# Side-chain replacements in a minibinder against a HAD family phosphatase

The surface covered by the starting binder is a helical stretch of a HAD family phosphatase from Verrucomicrobiota, where two exposed leucines lie among charged and polar side chains. The binder is a helical miniprotein of 75 residues. All structures and binding outcomes described here come from computation, and none is an experimental measurement.

The target sequence, which may be one domain of the protein, is: MTQRAIVYPTEGFEGLIFDLDGTLIDSMEAHYEAMGQALEEEGGIGLFTKERYSELGGKPAADIVNLLNLENGLSMDARKVCERQHEILEGKVKSFEAIPEVANYAERYRGKIPMAVASAGTSKMVKSSLESVNMLSWFDVVLGSDEVKNGKPSPDIYLEAARRLKVNPGACVVFEDSEAGVCAAQSAGMKVVIVPPKD

The starting binder is: MSPKDRFQRIVERVVDFLERKGIFKPEYSEEEIEKIKEELRKELGEEYDEDIVDFLLKHPEPLIIELEKRRKRRQ

The predicted pose of the binder on its target:
Amino acid sequence: MTQRAIVYPTEGFEGLIFDLDGTLIDSMEAHYEAMGQALEEEGGIGLFTKERYSELGGKPAADIVNLLNLENGLSMDARKVCERQHEILEGKVKSFEAIPEVANYAERYRGKIPMAVASAGTSKMVKSSLESVNMLSWFDVVLGSDEVKNGKPSPDIYLEAARRLKVNPGACVVFEDSEAGVCAAQSAGMKVVIVPPKD
Amino acid sequence: MSPKDRFQRIVERVVDFLERKGIFKPEYSEEEIEKIKEELRKELGEEYDEDIVDFLLKHPEPLIIELEKRRKRRQ
């Protein structure tokens, strides 16, 4: 079984910014399941396949609901779906596991280099996820989608992370697993390390 | 026409417009969005849907998917 190797930088940066889901934490299936269940409870049965998740998973949950409503002539309550998806996902947090290679790299720089997490999830969920794997204290800045105007692929979340870390964006390295996140980081003027999906 | 067919029809018309004008790009400023909406309003007439067009210009994934489908059909 051949796994693609991550090329970890050892120099030439002053800040590290990590995506959460699929990068630090093996949680992508849980997110897919939670969103799908929340949508079905609001009448959106069969609307959120793994293929759609792959296409839209970097977007805020409310934007996904709004798209699905427009696309299907529905009027699902985006706030209610998002709240329910959150509740379901919270019930899965204790089963989250760190992605070992990325977590080990982050641990080497803990307390040495300013580090942030920048995630499409809410700040509350990001903090809960990091707490569940005992990594919350590793990061100087933890940002969720609720703290920026525009989500990935907009650079907003990465630019805000760099600002709070007090590091020049050009001196930041971002770890990301998604196309939207890579685009966001590149638009922010940052170097990107791509984390491949699990086999 | 089903809601999905109507949505897809508008996606196709927006892609047609943006490609014909040579102005398709992944992000537009608010000023650009309003100018594009004004022209699309005229071009689409009764098919124009403010909520759908506004969403597509701010969240281009449906437009990108349509462009990819067109590229594959040409191959």
């Amino acid at each position: 079984m051949t796994q693609r190797a991550i090329v970890y930088p050892t120099e030439g940066f002053e800040g590290l910014i990590f995506d959460l889901d699929g990068t630090l934490i093996d949680s992508m299936e849980a997110h897919y399941e939670a969103m799908g269940q929340a949508l079905e409870e609001e009448g959106g049965i069969g609307l959120f396949t793994k293929e759609r998740y792959s296409e839209l998973g970097g977007k805020p949950a409310a934007d996904i609901v709004n798209l699905l409503n427009l696309e299907n002539g529905l009027s699902m309550d985006a706030r209610k779906v998002c709240e329910r998806q959150h509740e379901i996902l919270e019930g899965k947090v204790k089963s989250f596991e760190a992605i070992p290679e990325v977590a080990n790299y982050a641990e080497r720089y803990r307390g040495k280099i300013p580090m942030a997490v920048a995630s499409a999830g809410t700040s509350k969920m990001v903090k809960s996820s990091l707490e569940s794997v005992n990594m919350l204290s590793w990061f100087d800045v933890v940002l969720g989608s609720d703290e920026v105007k525009n989500g990935k692929p907009s650079p907003d979340i990465y630019l805000e992370a760099a600002r709070r870390l007090k590091v020049n964006p050009g001196a930041c390295v971002v770890f990301e697993d998604s196309e939207a996140g890579v685009c966001a980081a590149q638009s922010a003027g940052m170097k990107v390390v791509i984390v491949p999906p699990k086999d | 026409m089903s809601p999905k067919d109507r949505f897809q029809r508008i996606v196709e018309r927006v892609v047609d417009f943006l490609e014909r004008k040579g102005i398709f790009k992944p992000e537009y400023s608010e000023e650009e969005i309003e100018k594009i909406k004004e022209e699309l309003r005229k071009e689409l007439g009764e098919e124009y849907d403010e909520d759908i067009v506004d969403f597509l210009l701010k969240h281009p994934e449906p437009l990108i998917i349509e462009l990819e489908k067109r590229r594959k059909r040409r191959q």

Binder F7, I52, F55 and P62 gather around the target's L67 and L70. Binder H59 and E61 engage target K59, and I65 rests against target E55. In the binder's first helix, P3 lies against target N72 and G73, while K4 hydrogen-bonds to target E71. Each variant is built on the current lead, initially this design, and compared with it.

## E61D

With E61D, computed binding is essentially unchanged. Aspartate keeps the negative charge on a shorter side chain and preserves both the contact and the salt bridge with target K59. Although binder H59 loses its hydrogen bond to that lysine, the retained charge pair may explain the tolerance. The starting design remains the current lead.

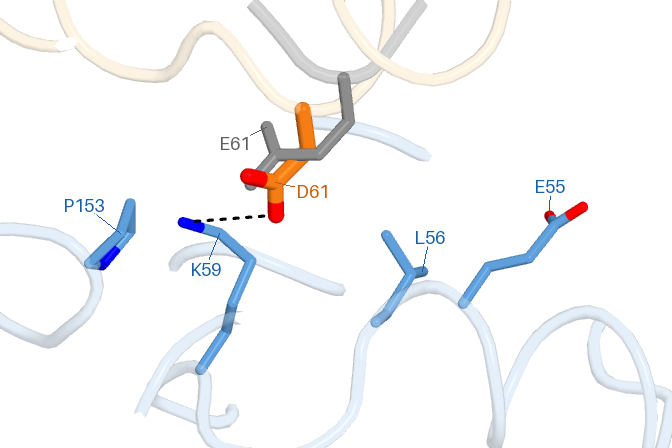
E61D is shown with the old side chain in gray, the new one in orange, and target E55, L56, K59 and P153 in blue. These views use one predicted model apiece and draw its polar contacts as dashes; a bond that most other predictions lack is treated as absent in the text.

## K4L/E61R

Predicted binding is far weaker for K4L/E61R, and the model cannot place the binder reliably. K4 bonded to target E71 through its backbone, which leucine could also do in principle. Arginine at 61, however, puts a positive charge where an acid paired with target K59. Repulsion is plausible, but this variant cannot separate the two replacements, and both are dropped.

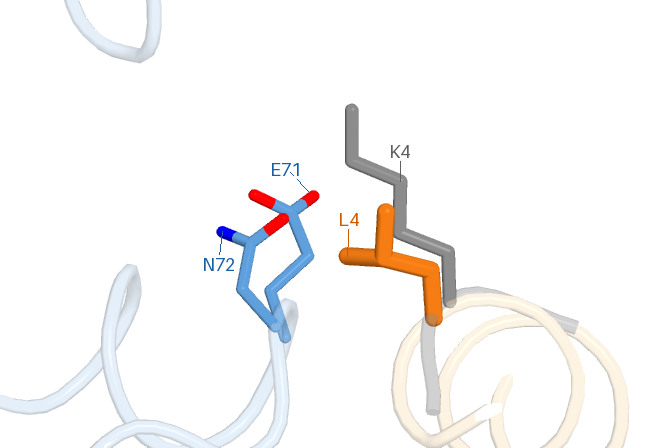
K4L is laid onto the earlier design's pose, beside target E71 and N72.

## F7I/E61D

Combining F7I with E61D sends computed binding sharply down, leaving no dependable model of the complex. The binder's F7 ring lay across target L67, L70 and E71, a span that the smaller, branched isoleucine may fail to cover. Since E61D alone was tolerated, suspicion falls on F7I or on the combination. Neither is kept.

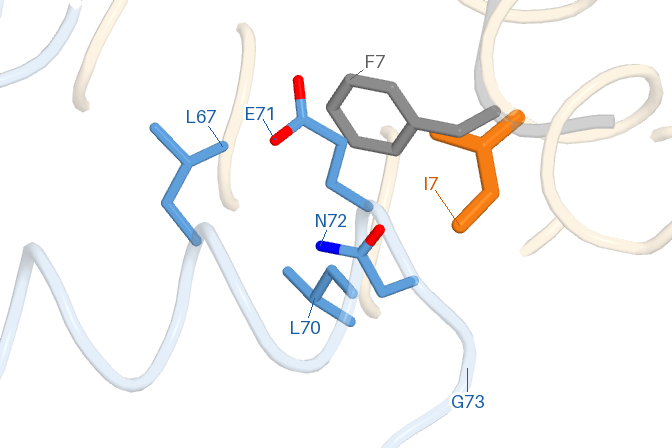
F7I is superimposed on the earlier design's pose, with target L67, L70, E71, N72 and G73.

## S29D

S29D leaves predicted binding about where it was. Neither serine nor aspartate at this binder loop position makes a lasting contact with the target, so the added charge presumably has no partner. The current lead stands.

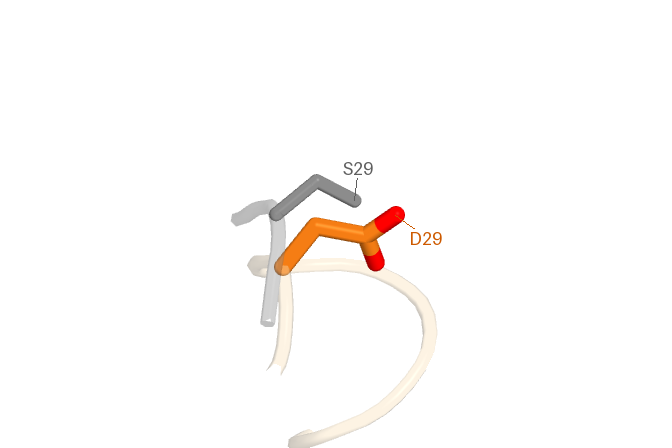
S29D is shown with no target residue near enough to be drawn.

## K4E/I52L

For K4E/I52L, computed binding falls steeply, and the binder's position becomes uncertain. Glutamate at 4 brings a negative charge near target E71, while leucine reshapes the helix 3 side chain that touched target L70. Either could disturb the fit, and both are discarded. Both K4 replacements remove a positive charge, but neither is tested alone, so a need for lysine is unproven.

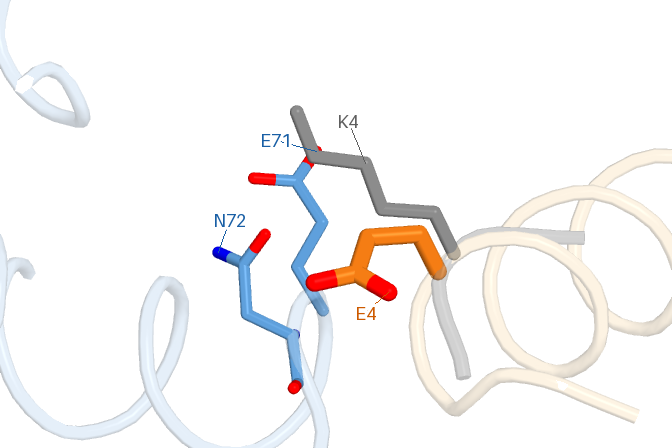
K4E is overlaid on the earlier design's pose, next to target E71 and N72.

## E27Y/I64R

E27Y/I64R makes predicted binding stronger. In the binder's loop, E27 only grazed target P153 and S154, whereas tyrosine settles against S154 and P155. In helix 4, I64 had no persistent partner, but arginine reaches target E179 and forms a salt bridge.

Aromatic rings sit well against proline, and the long arginine suits an exposed carboxylate. Together they appear to extend the interface onto a second patch, although their separate shares are unknown. This variant becomes the current lead.

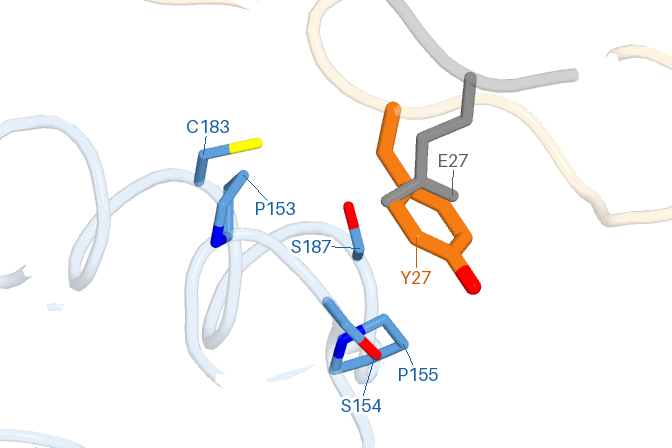
E27Y is shown with target P153, S154, P155, C183 and S187.

## D51S/I52R

Computed binding goes down with D51S/I52R. Serine gives up the marginal contact between binder D51 and target L70. Arginine at 52 still touches L70, but binder F7 loses its contact with target L67. A charged side chain may unsettle this nonpolar cluster, though the loss of the aspartate could also contribute. The pair is not retained.

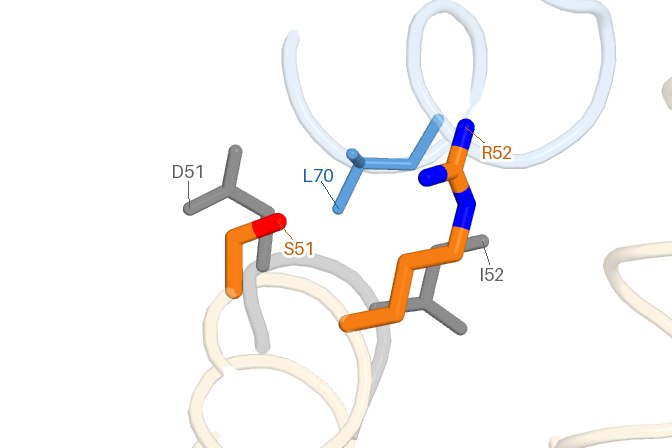
I52R and D51S are shown beside target L70.

## E61D

On the lead containing Y27 and R64, E61D produces no appreciable change in predicted binding. Aspartate maintains the salt bridge to target K59 and adds a contact with target L56. Either acid seems adequate in this setting, and the current lead keeps E61.

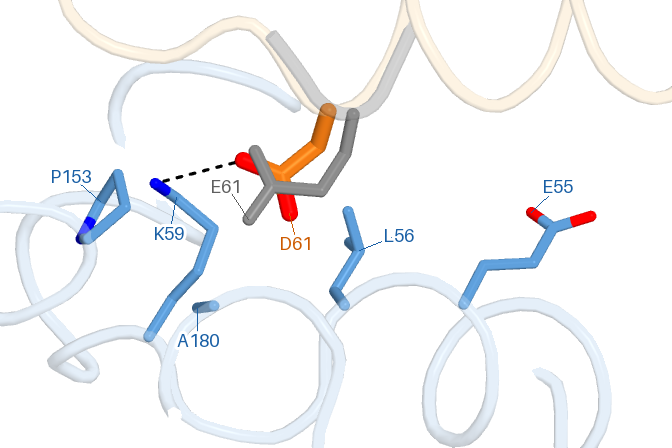
E61D is shown among target E55, L56, K59, P153 and A180.

## Y27D

Predicted binding is weaker after Y27D. The tyrosine rested against target S154 and P155, while the short aspartate only brushes these residues and S187. Like the original glutamate, it lacks a broad face to lay over the proline. This single replacement supports a contribution from the ring, and Y27 stays.

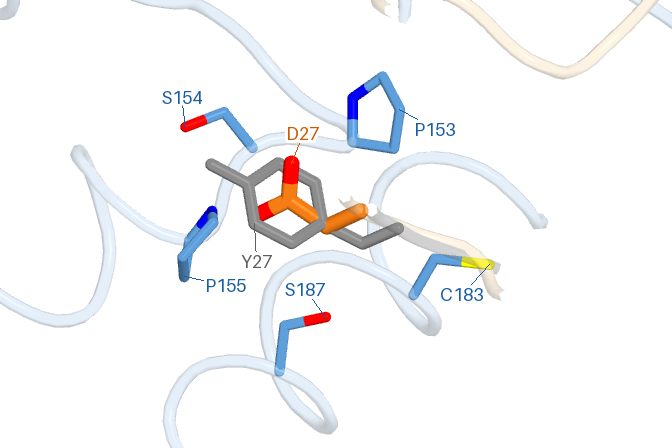
Y27D is shown facing target P153, S154, P155, C183 and S187.

## P26F

Computed binding holds level with P26F. Proline and phenylalanine at this binder loop position both touch target C183, and the larger ring finds no further partner. Extra nonpolar bulk apparently offers little here, so the current lead retains P26.

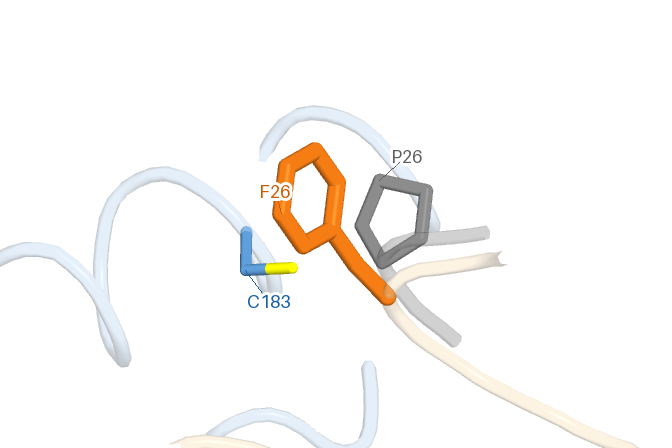
P26F is shown next to target C183.

## H59E/R64N

H59E/R64N weakens predicted binding greatly, and no trustworthy docked arrangement emerges. Binder H59 hydrogen-bonded to target K59 and also touched target D63, which a glutamate might repel. Asparagine at 64 lacks the length and charge for arginine's salt bridge to target E179. With both sites altered, the loss cannot be assigned to one, and the current lead is unchanged.

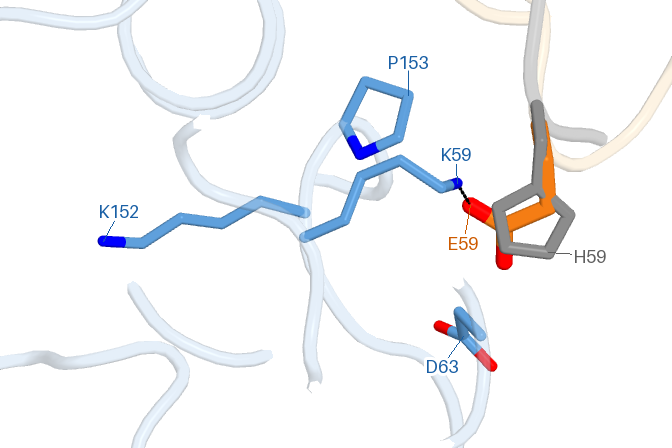
H59E is shown with target K59, D63, K152 and P153.

## F55Y/I65R

With F55Y/I65R, computed binding stays much the same. Tyrosine preserves the ring's contacts with target N66, L67 and L70 and adds a hydrogen bond to the backbone of target D63. Arginine at 65 exchanges isoleucine's packing against target E55 for a salt bridge. Meanwhile, binder P62 loses touch with target L67.

That loss, or the cost of stripping water from polar groups, may offset the new bonds. Neither replacement is carried forward.

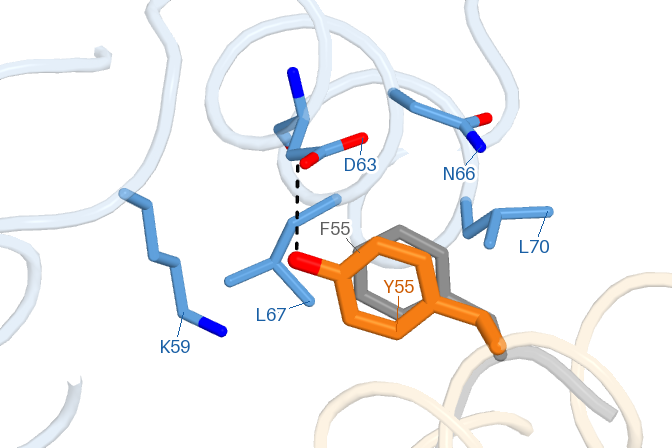
F55Y is shown alongside target K59, D63, N66, L67 and L70.

## P62L

Computed binding goes up with P62L. Proline in the binder's helix 4 touched only target L67, whereas leucine reaches both L67 and K59. Its longer nonpolar side chain probably fills the space between the target's leucine and the hydrocarbon part of the lysine.

Neighbouring contacts also shift. Binder H59 and E61 gain target P153, E61 stops packing against K59 while keeping the salt bridge, and binder F55 trades target N66 for D63. The variant takes over as the current lead.

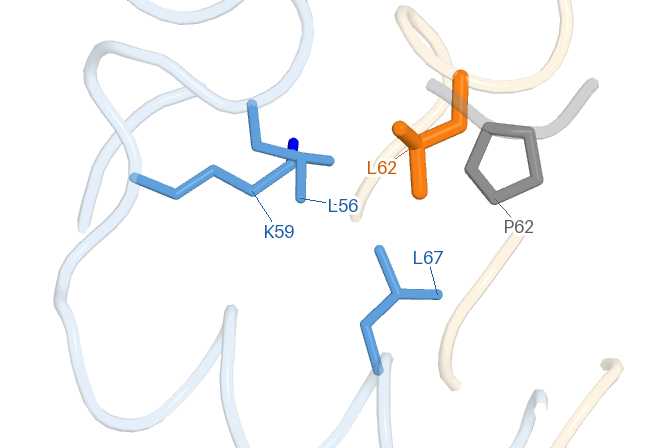
P62L is shown with target L56, K59 and L67.

## P3K/Y27D

For P3K/Y27D, predicted binding is weaker. Lysine at 3 retains proline's contacts with target N72 and G73. Y27 in this lead covers target P153, S154, P155 and S187 and hydrogen-bonds to S154, but aspartate keeps only a faint touch on P155 and S187. Binder P26 also loses target C183, and binder H59 loses target P153.

Given its earlier effect alone, Y27D is the likelier cause, although P3K is not isolated. Both are set aside.

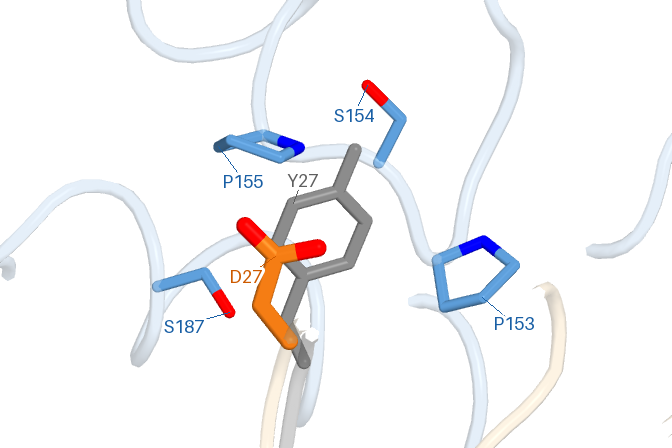
Y27D is shown near target P153, S154, P155 and S187.

## E61R

E61R alone brings computed binding down by a large margin. The glutamate formed a salt bridge with target K59 and lay against P153, E179 and A180. Arginine instead pairs with E179 and hydrogen-bonds to the backbone of target E55. Binder P26, Y27 and H59 lose contacts with target C183, S187 and P153, respectively.

The new bonds apparently cannot make up for the lost pairing with K59 and the loosened second patch. The charge reversal could therefore also account for the K4L/E61R result. The current lead keeps its acid.

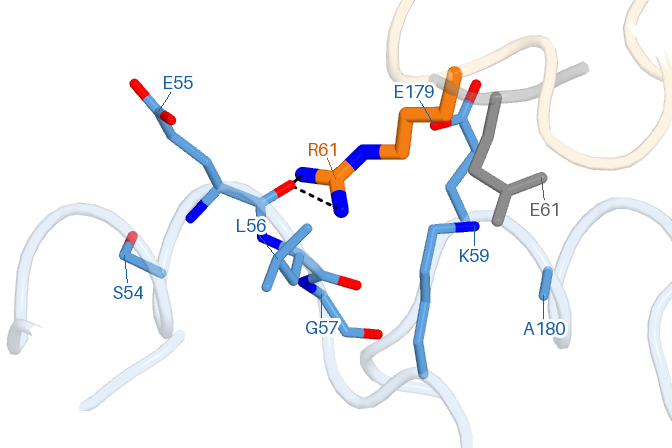
E61R is shown among target S54, E55, L56, G57, K59, E179 and A180.

## E61D

On the lead containing L62, E61D makes predicted binding stronger. Aspartate retains the salt bridge to target K59 and the contacts with P153, E179 and A180. Binder P26 gains target Q186 and S187, binder F55 returns from target D63 to N66, and binder H59 loses target P153.

The unchanged contacts at 61 do not explain the gain. Since this replacement was neutral in both leads containing P62, the shorter acid may allow a closer fit only once leucine sits beside it. The variant becomes the current lead.

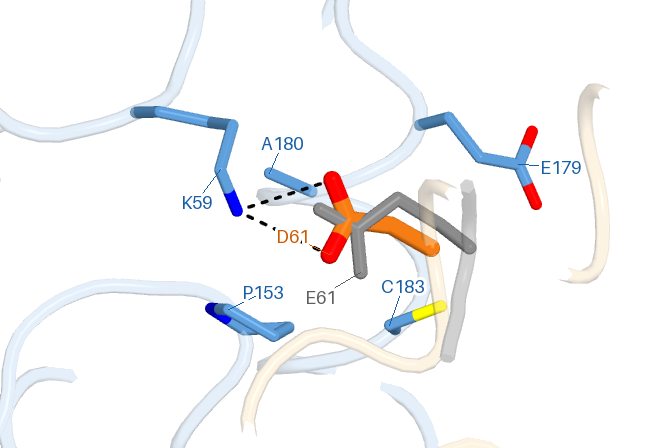
E61D is shown with target K59, P153, E179, A180 and C183.

## The final design

The best design carries E27Y/E61D/P62L/I64R. Its predicted binding is far stronger than that of the starting binder, and its interface is modelled with confidence.

The final sequence is: MSPKDRFQRIVERVVDFLERKGIFKPYYSEEEIEKIKEELRKELGEEYDEDIVDFLLKHPDLLRIELEKRRKRRQ

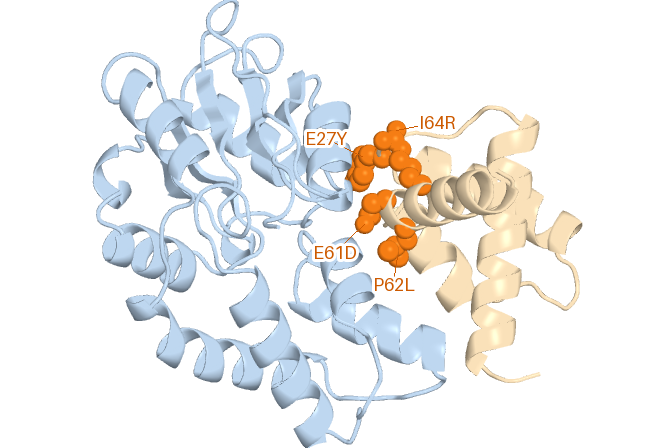
The whole final complex has the target in pale blue, the binder in pale orange, and the side chains that differ from the start as orange spheres.

## What the target asks of a binder

The predictions favor nonpolar cover for target L67 and L70, supplied by aromatic rings at binder positions 7 and 55 and by leucine at 62. They also favor tyrosine at 27, over target P153 to P155, with binder P26 resting on target C183, Q186 and S187.

Around these patches, the predictions favor matched polar partners. Target K59 takes a hydrogen bond from binder H59 and a salt bridge from an acid at 61, preferably aspartate when leucine occupies 62. Binder R64 pairs with target E179 and hydrogen-bonds to Q186, while binder K69 pairs with target E55, although the individual value of these two residues is untested.

The clearest replacements to avoid are arginine at 61 and aspartate at 27. Changes at binder positions 4, 7, 51, 52 and 59, and removal of R64, warrant caution, but that evidence comes only from paired replacements. Extra bulk at 26, charge at 29 and added polar bonds at 55 and 65 bring no computed advantage in the variants tried.